The target is a four helix bundle protein from Bacteroidetes bacterium ADurb.BinA104.

Target sequence: MNLYKELEVYKRAYRLSVSVYKFASTLPKEEIYGLASQLKRAVTSIPLNIAEGYGKDDSKAELRRYLKMAQGSCAELEVLTDICMDVGYMERSIHDRYEAELVAISKMLYQLIKSIK

Starting minibinder, 80 residues: MSKEEKEILREIHKEGSEIFRKTGGDPDAVYEFFLEKAKSLSPKGRDMLVRLFMSVLQQSPDVTFEQVDYYAEKLQEKLQ

A model of the two together, with the target as the first chain:
């Protein structure tokens, strides 16, 4: 039973992962093991850490730890998308949409962490 | 948490989402529904119920982050 999939933050992180994955696949082939690989790893780490934290529902400390790692992946992805825009791979409008979504996801993760008493 | 309790929580989230939609996004209606359903849950089930409740409220852009926090804390205090 995958109750974490009902969380709005998970749904948004998953949708973002699909979008960023598709974007990374449009990069030049010399980036396959560079920016494309880094984008894919960072963005998929967000929903994966949420899933892993809730898979260990016996420990509130472990849940907090995984949600904080998901926040770290949000921060990492923010830097990667900044780089993609600055080197000319990503249009500003796409970058700004990703940045707004990452900010929202990070705030939602913070709220979940705060709700763990 | 048992498989049975996880299934109960999934149904609560589904019904809570329906109530939220049918009431035009009324957080009080969803709060009362979740509070009533929490009575039959284990302590761990109640913890997850709070997160699912927050998730329902987050389905509407009209519910602010502050409102989600307010209602989540209100529910948690009542379940203490």
């Amino acid at each position: 039973m995958n109750l974490y999939k009902e969380l709005e933050v998970y749904k948004r992180a998953y949708r973002l992962s699909v979008s960023v994955y598709k974007f990374a696949s449009t990069l030049p082939k010399e980036e396959i093991y560079g920016l494309a690989s880094q984008l894919k790893r960072a963005v998929t780490s967000i929903p994966l850490n949420i899933a892993e934290g809730y898979g260990k529902d016996d420990s509130k400390a472990e849940l907090r730890r995984y949600l904080k790692m998901a926040q770290g992946s949000c921060a990492e992805l923010e830097v990667l998308t900044d780089i993609c825009m600055d080197v000319g791979y990503m249009e500003r409008s796409i970058h700004d949409r990703y940045e707004a979504e990452l900010v929202a996801i990070s705030k939602m993760l913070y709220q979940l962490i705060k709700s763990i008493k | 948490m048992s498989k049975e309790e996880k299934e109960i929580l999934r149904e609560i989230h589904k019904e809570g989402s329906e109530i939220f939609r049918k009431t035009g996004g009324d957080p009080d209606a969803v709060y009362e529904f979740f509070l009533e359903k929490a009575k039959s849950l284990s302590p761990k089930g109640r913890d997850m119920l709070v997160r699912l409740f927050m998730s329902v409220l987050q389905q509407s852009p009209d519910v602010t982050f502050e409102q989600v926090d307010y209602y989540a804390e209100k529910l948690q205090e009542k379940l203490q």

All structures and binding outcomes described here are computational predictions, and none has been measured.

The first variant, E73Y in helix 4 of the binder, is expected to be a weaker binder than the starting design. The glutamate only brushes the target's K114, and the tyrosine makes an equally marginal contact with the target's K117. Removing a negative charge near these lysines may cost some electrostatic attraction, but such faint contacts explain little. The starting design remains the running best.

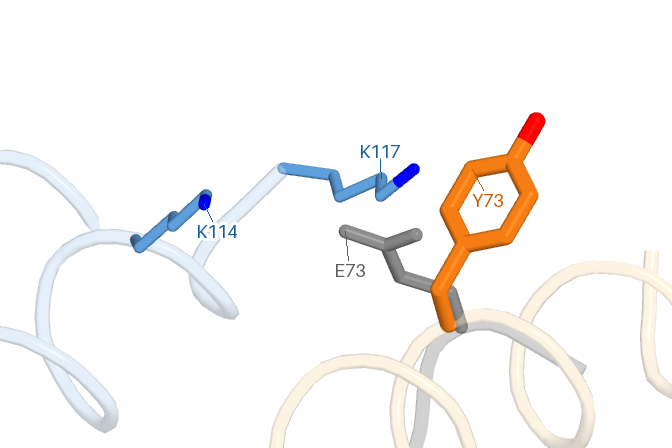
E73Y beside target K114 and K117, with the old side chain in gray, the new one in orange and the target's residues in blue. Here and below, any dashes link polar atoms that lie close in one sampled model; only those that persist from model to model count as bonds in the text.

Q58L, in binder helix 3, is expected to give a much weaker binder. The glutamine lies against the target's E8 and M108, whereas the leucine variant cannot be placed on the target with confidence, so there are no new contacts to inspect. A shorter, branched side chain with no polar tip may suit this partly charged, partly hydrophobic spot poorly. The substitution is dropped.

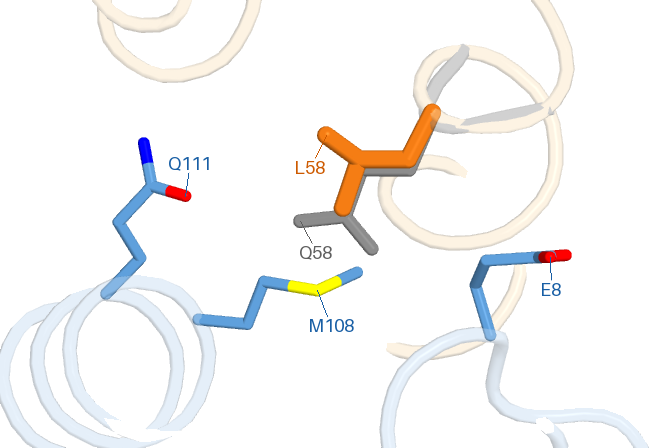
Q58L laid onto the earlier design's pose, with target E8, M108 and Q111.

With Q76Y in helix 4, the expectation is a weaker binder. The glutamine hydrogen bonds to the backbone of target S115 and rests against target K117, at the end of that chain. Tyrosine keeps the K117 contact but gives up the hydrogen bond, which is the likeliest source of the loss. Q76 stays.

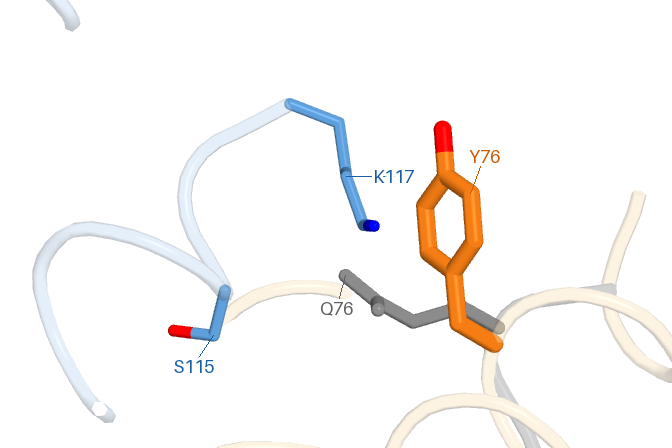
Q76Y with target S115 and K117.

K44T, in helix 3, is also expected to bind more weakly than the running best. The lysine forms a salt bridge with D58 in a target loop. Threonine is short and neutral and hardly reaches that aspartate, so the charge pair disappears with nothing evident to make up for it. The lysine is retained.

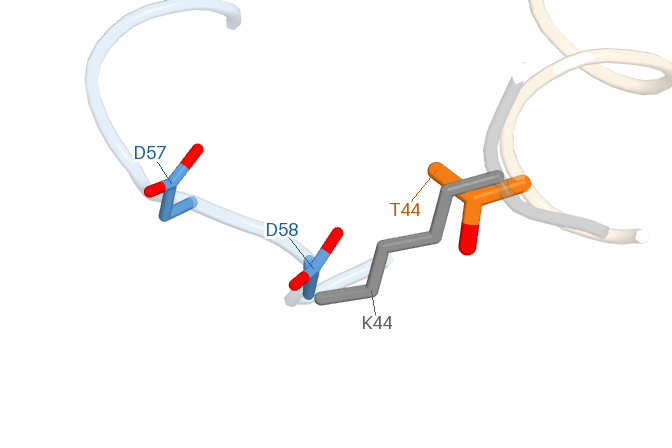
K44T near target D57 and D58.

The Q58M variant is expected to be a far weaker binder and is set aside. Methionine is roughly as long as glutamine and might seem able to inherit its contacts with target E8 and M108, yet no reliable binding arrangement emerges. Taken with leucine, this suggests that a hydrophobic aliphatic chain is not enough here, perhaps because the site needs a good hydrogen-bonding group.

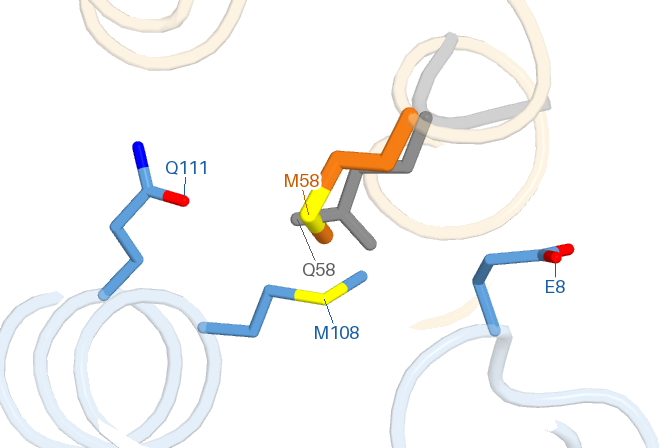
Q58M superimposed on the earlier design's pose, with target E8, M108 and Q111.

K6Q, in binder helix 1, is expected to make a stronger binder. Both lysine and glutamine lie against the target's M1 and L3, so the contacts do not account for the gain. One possibility is that a neutral side chain sits more comfortably beside these hydrophobic residues and the target's amino terminus. The K6Q design becomes the running best.

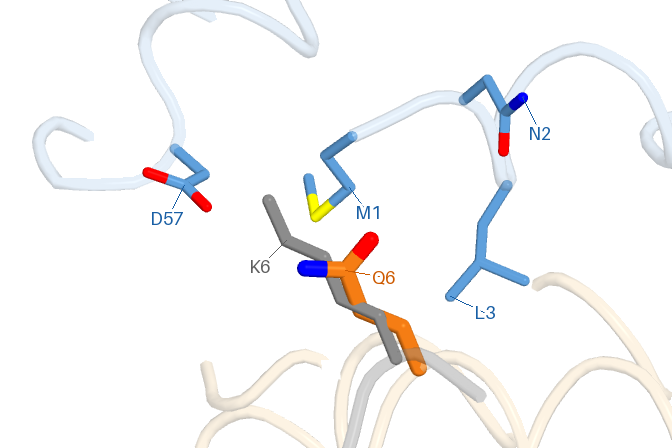
K6Q with target M1, N2, L3 and D57.

Adding Q58W to that design yields what is expected to be a stronger binder. In this background the glutamine touches target E8 and M108 and hydrogen bonds to target Q111. Tryptophan preserves all of this and extends to target V9 and L112, while the binder's F65 picks up a contact with M108. The indole offers a broad hydrophobic face together with a hydrogen bond donor, a combination that leucine and methionine lack and that plausibly explains the difference. K6Q/Q58W is carried forward.

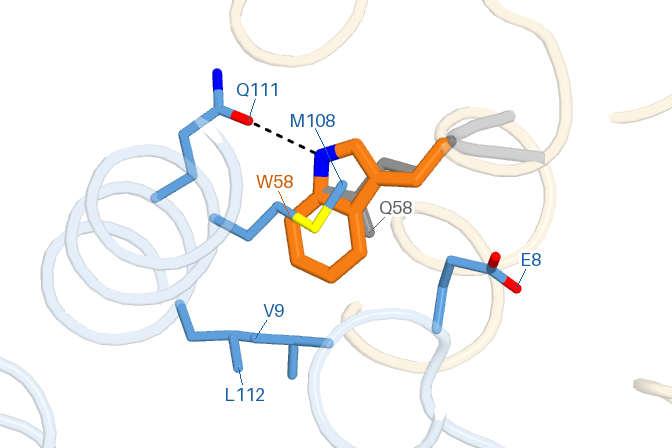
Q58W among target E8, V9, M108, Q111 and L112.

R51I, in helix 3, is expected to bind about as well as the running best. The arginine leans on target Y54 and L112, and isoleucine keeps both while adding target L7. Elsewhere, binder S55 loses its hydrogen bond to the backbone of target E6, and binder Q76 loses contact with target K117. The extra hydrophobic contact and these losses may cancel, and the substitution is not kept.

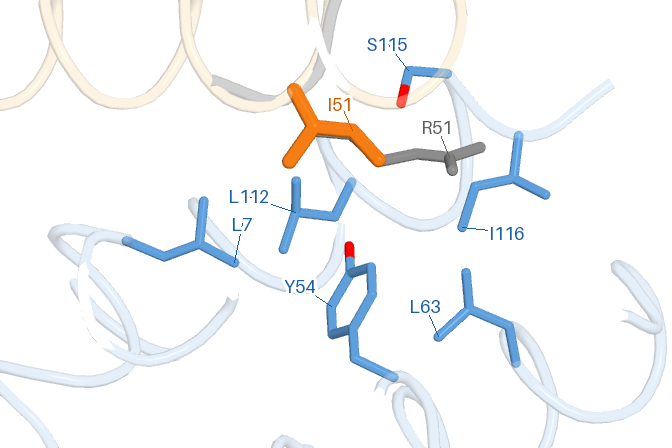
R51I with target L7, Y54, L63, L112, S115 and I116.

K44V leaves the expected binding essentially unchanged. Valine only grazes target D58, so the salt bridge is gone, and binder Q6 slips off target L3. However, binder M48 now meets target L7, and binder L52 meets target L3. That added packing may be why valine is tolerated where threonine was costly, although the two were tried in different backgrounds. The running best keeps K44.

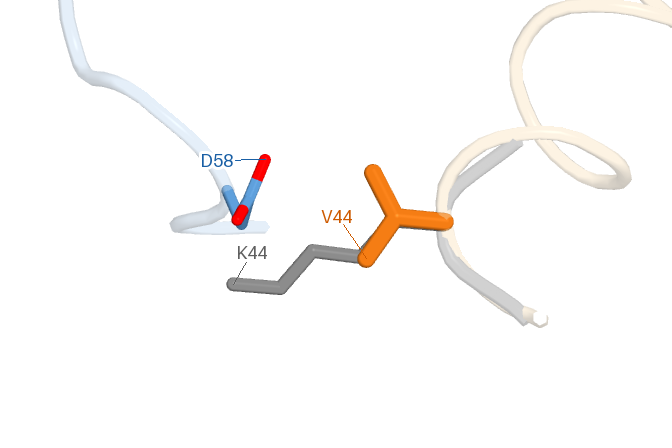
K44V beside target D58.

The R51H variant is expected to be a stronger binder. Histidine retains the arginine's contacts with target Y54 and L112, reaches target I116, and hydrogen bonds to target Y54 and S115. A compact ring with polar nitrogens seems well matched to a hydrophobic patch edged with hydroxyl groups, which isoleucine could only pack against.

The surrounding interface adjusts too. Binder M48 gains target L7, binder M54 gains target L112, and binder K44 moves its salt bridge from target D58 to D57. Binder S55 loses its bond to the backbone of target E6, and binder W58 lets go of target V9, so neither contact appears essential. K6Q/R51H/Q58W is now the running best.

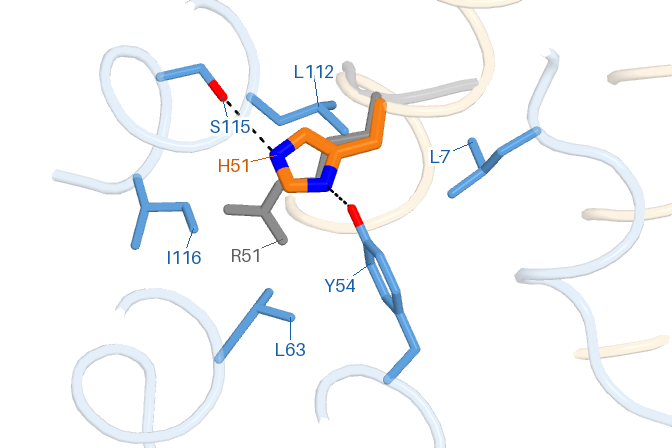
R51H with target L7, Y54, L63, L112, S115 and I116.

For R10Y, in helix 1, the prediction is a binder of much the same strength. Tyrosine covers target M1 and E6 as the arginine does, but cannot form its salt bridge with E6. Meanwhile binder E73 gains a salt bridge with target K114, and binder V68 loses touch with target Q111. The charge pair at position 10 seems either dispensable or offset by the new one. R10 stays.

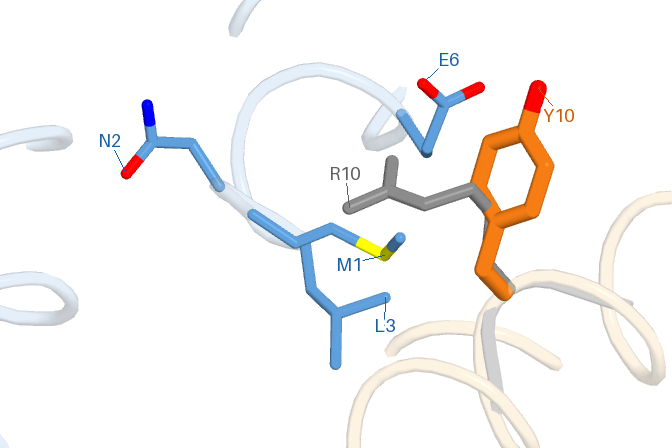
R10Y with target M1, N2, L3 and E6.

Q6I is expected to be neither a stronger nor a weaker binder. In the running best the glutamine touches target L3, and isoleucine adds target M1, while the contact between binder V68 and target Q111 lapses. More hydrophobic surface here brings no evident benefit, so the glutamine is kept.

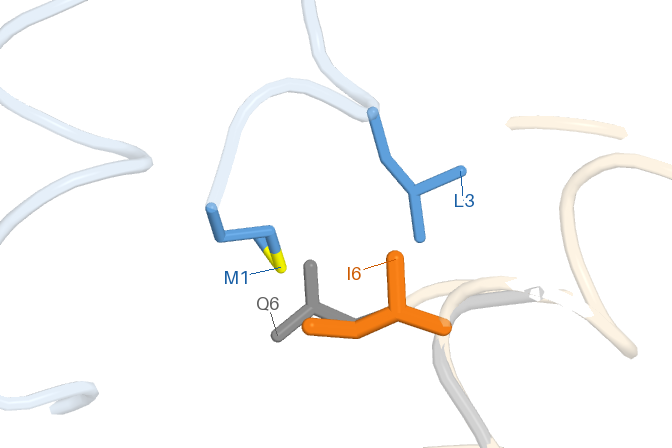
Q6I beside target M1 and L3.

With W58Y, expected binding is on a par with the running best. Tyrosine holds the contacts with target E8 and M108 and the hydrogen bond to target Q111, but does not reach target L112. Binder H51 gains a hydrogen bond to the backbone of L112, binder F65 and Q76 pick up target A104 and K117 respectively, and binder V68 leaves Q111. Tryptophan stays, but the result supports the idea that this site favors an aromatic ring carrying a hydrogen bond donor.

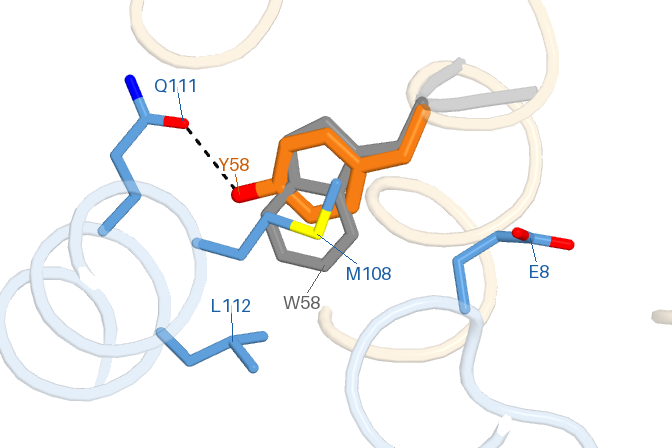
W58Y with target E8, M108, Q111 and L112.

Q6M is expected to give a comparable binder and is not adopted. Methionine trades the glutamine's contact with target L3 for one with target M1. Since glutamine, isoleucine and methionine fare alike, the earlier gain at binder position 6 may owe more to removing the lysine than to any particular replacement.

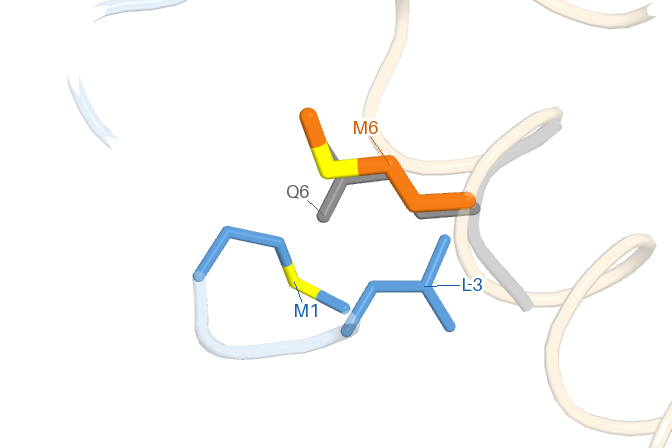
Q6M beside target M1 and L3.

D69Y, in helix 4, makes no appreciable difference to expected binding. The aspartate touches and hydrogen bonds to target Q111 and forms a salt bridge with target K114, whereas tyrosine simply lies against K114. Binder W58 also loses its hydrogen bond to Q111 and binder V68 its contact there, while binder K44 gains a hydrogen bond to the backbone of target D57. The contacts do not readily explain why these losses cost so little. D69 is retained.

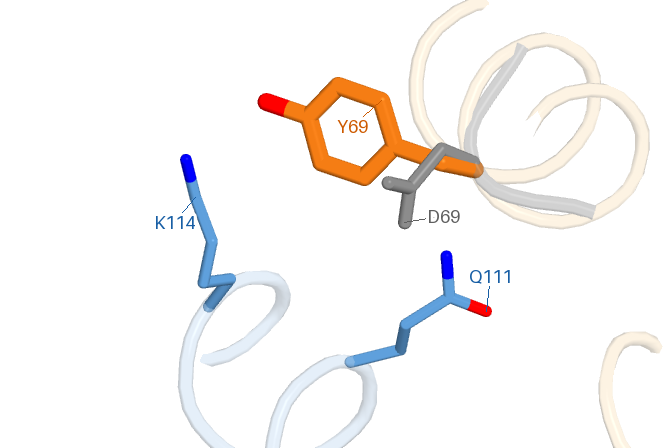
D69Y with target Q111 and K114.

The H13K variant, altered in helix 1, is expected to bind about as strongly as the running best. Lysine keeps the histidine's contact with target E6 and adds a hydrogen bond to its backbone. Binder S55 regains its own bond to that backbone and binder Q6 touches target M1 again, though binder Q59 loses target E8. The new positive charge also sits close to target K11, and repulsion may offset the gains. The histidine stays.

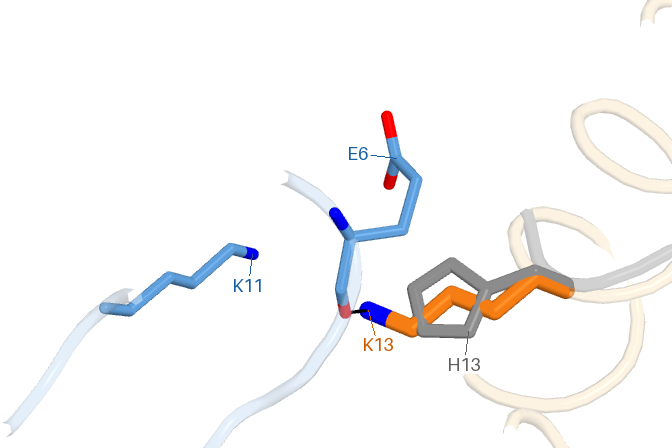
H13K near target E6 and K11.

V68S, in helix 4, is expected to produce a binder of similar strength. Valine rests against target Q111, and serine hydrogen bonds to it instead, while binder W58 goes from hydrogen bonding with Q111 to simple contact. Binder E73 gains a salt bridge with target K114 and binder Q76 settles against target S115, but binder Q6 and M54 lose target L3 and S115 respectively. This looks like a reshuffling of interactions with no net gain, and it is not carried forward.

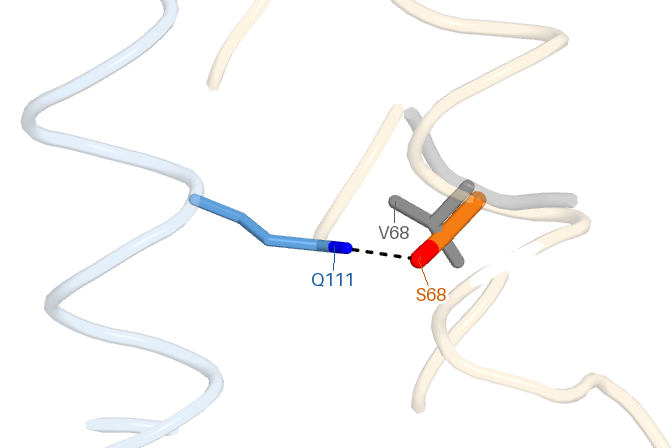
V68S beside target Q111.

The best design overall is K6Q/R51H/Q58W. It is expected to be a much stronger binder than the starting design, and its interface is predicted with confidence.

Final sequence: MSKEEQEILREIHKEGSEIFRKTGGDPDAVYEFFLEKAKSLSPKGRDMLVHLFMSVLWQSPDVTFEQVDYYAEKLQEKLQ

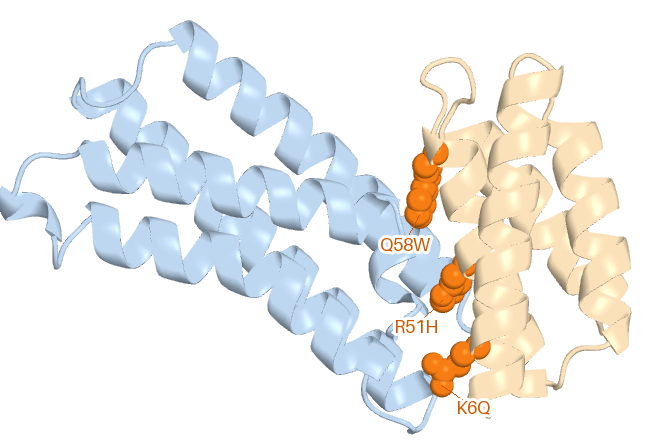
The whole final complex, with the target in pale blue, the binder in pale orange and the side chains changed by K6Q/R51H/Q58W as orange spheres.

The predictions favor a binder whose helix 3 covers the target's hydrophobic surface at L3, L7, Y54, M108 and L112 while hydrogen bonding to the polar groups around it. Binder position 58 does best with an aromatic donor, tryptophan or tyrosine, that lies on target E8 and M108 and can bond to Q111. Binder position 51 favors histidine, which both packs and bonds to target Y54 and S115, whereas isoleucine does no better than arginine. The binder's M48, M54, S55 and F65 fill out this central region, though none was varied.

Toward the edges, the predictions favor a neutral residue at binder position 6 near target M1 and L3, and a glutamine at 76 to bond with the backbone of target S115. Binder K44 complements the target's acidic D57 and D58, though valine is tolerated in a variant that gains packing elsewhere. Binder positions 10, 13, 68 and 69 each accept the alternative tried without improving. The choices to avoid are lysine at 6, threonine at 44, tyrosine at 73 or 76 and, above all, leucine or methionine at 58, where hydrophobicity alone appears to be a poor substitute for a side chain that can both pack and hydrogen bond.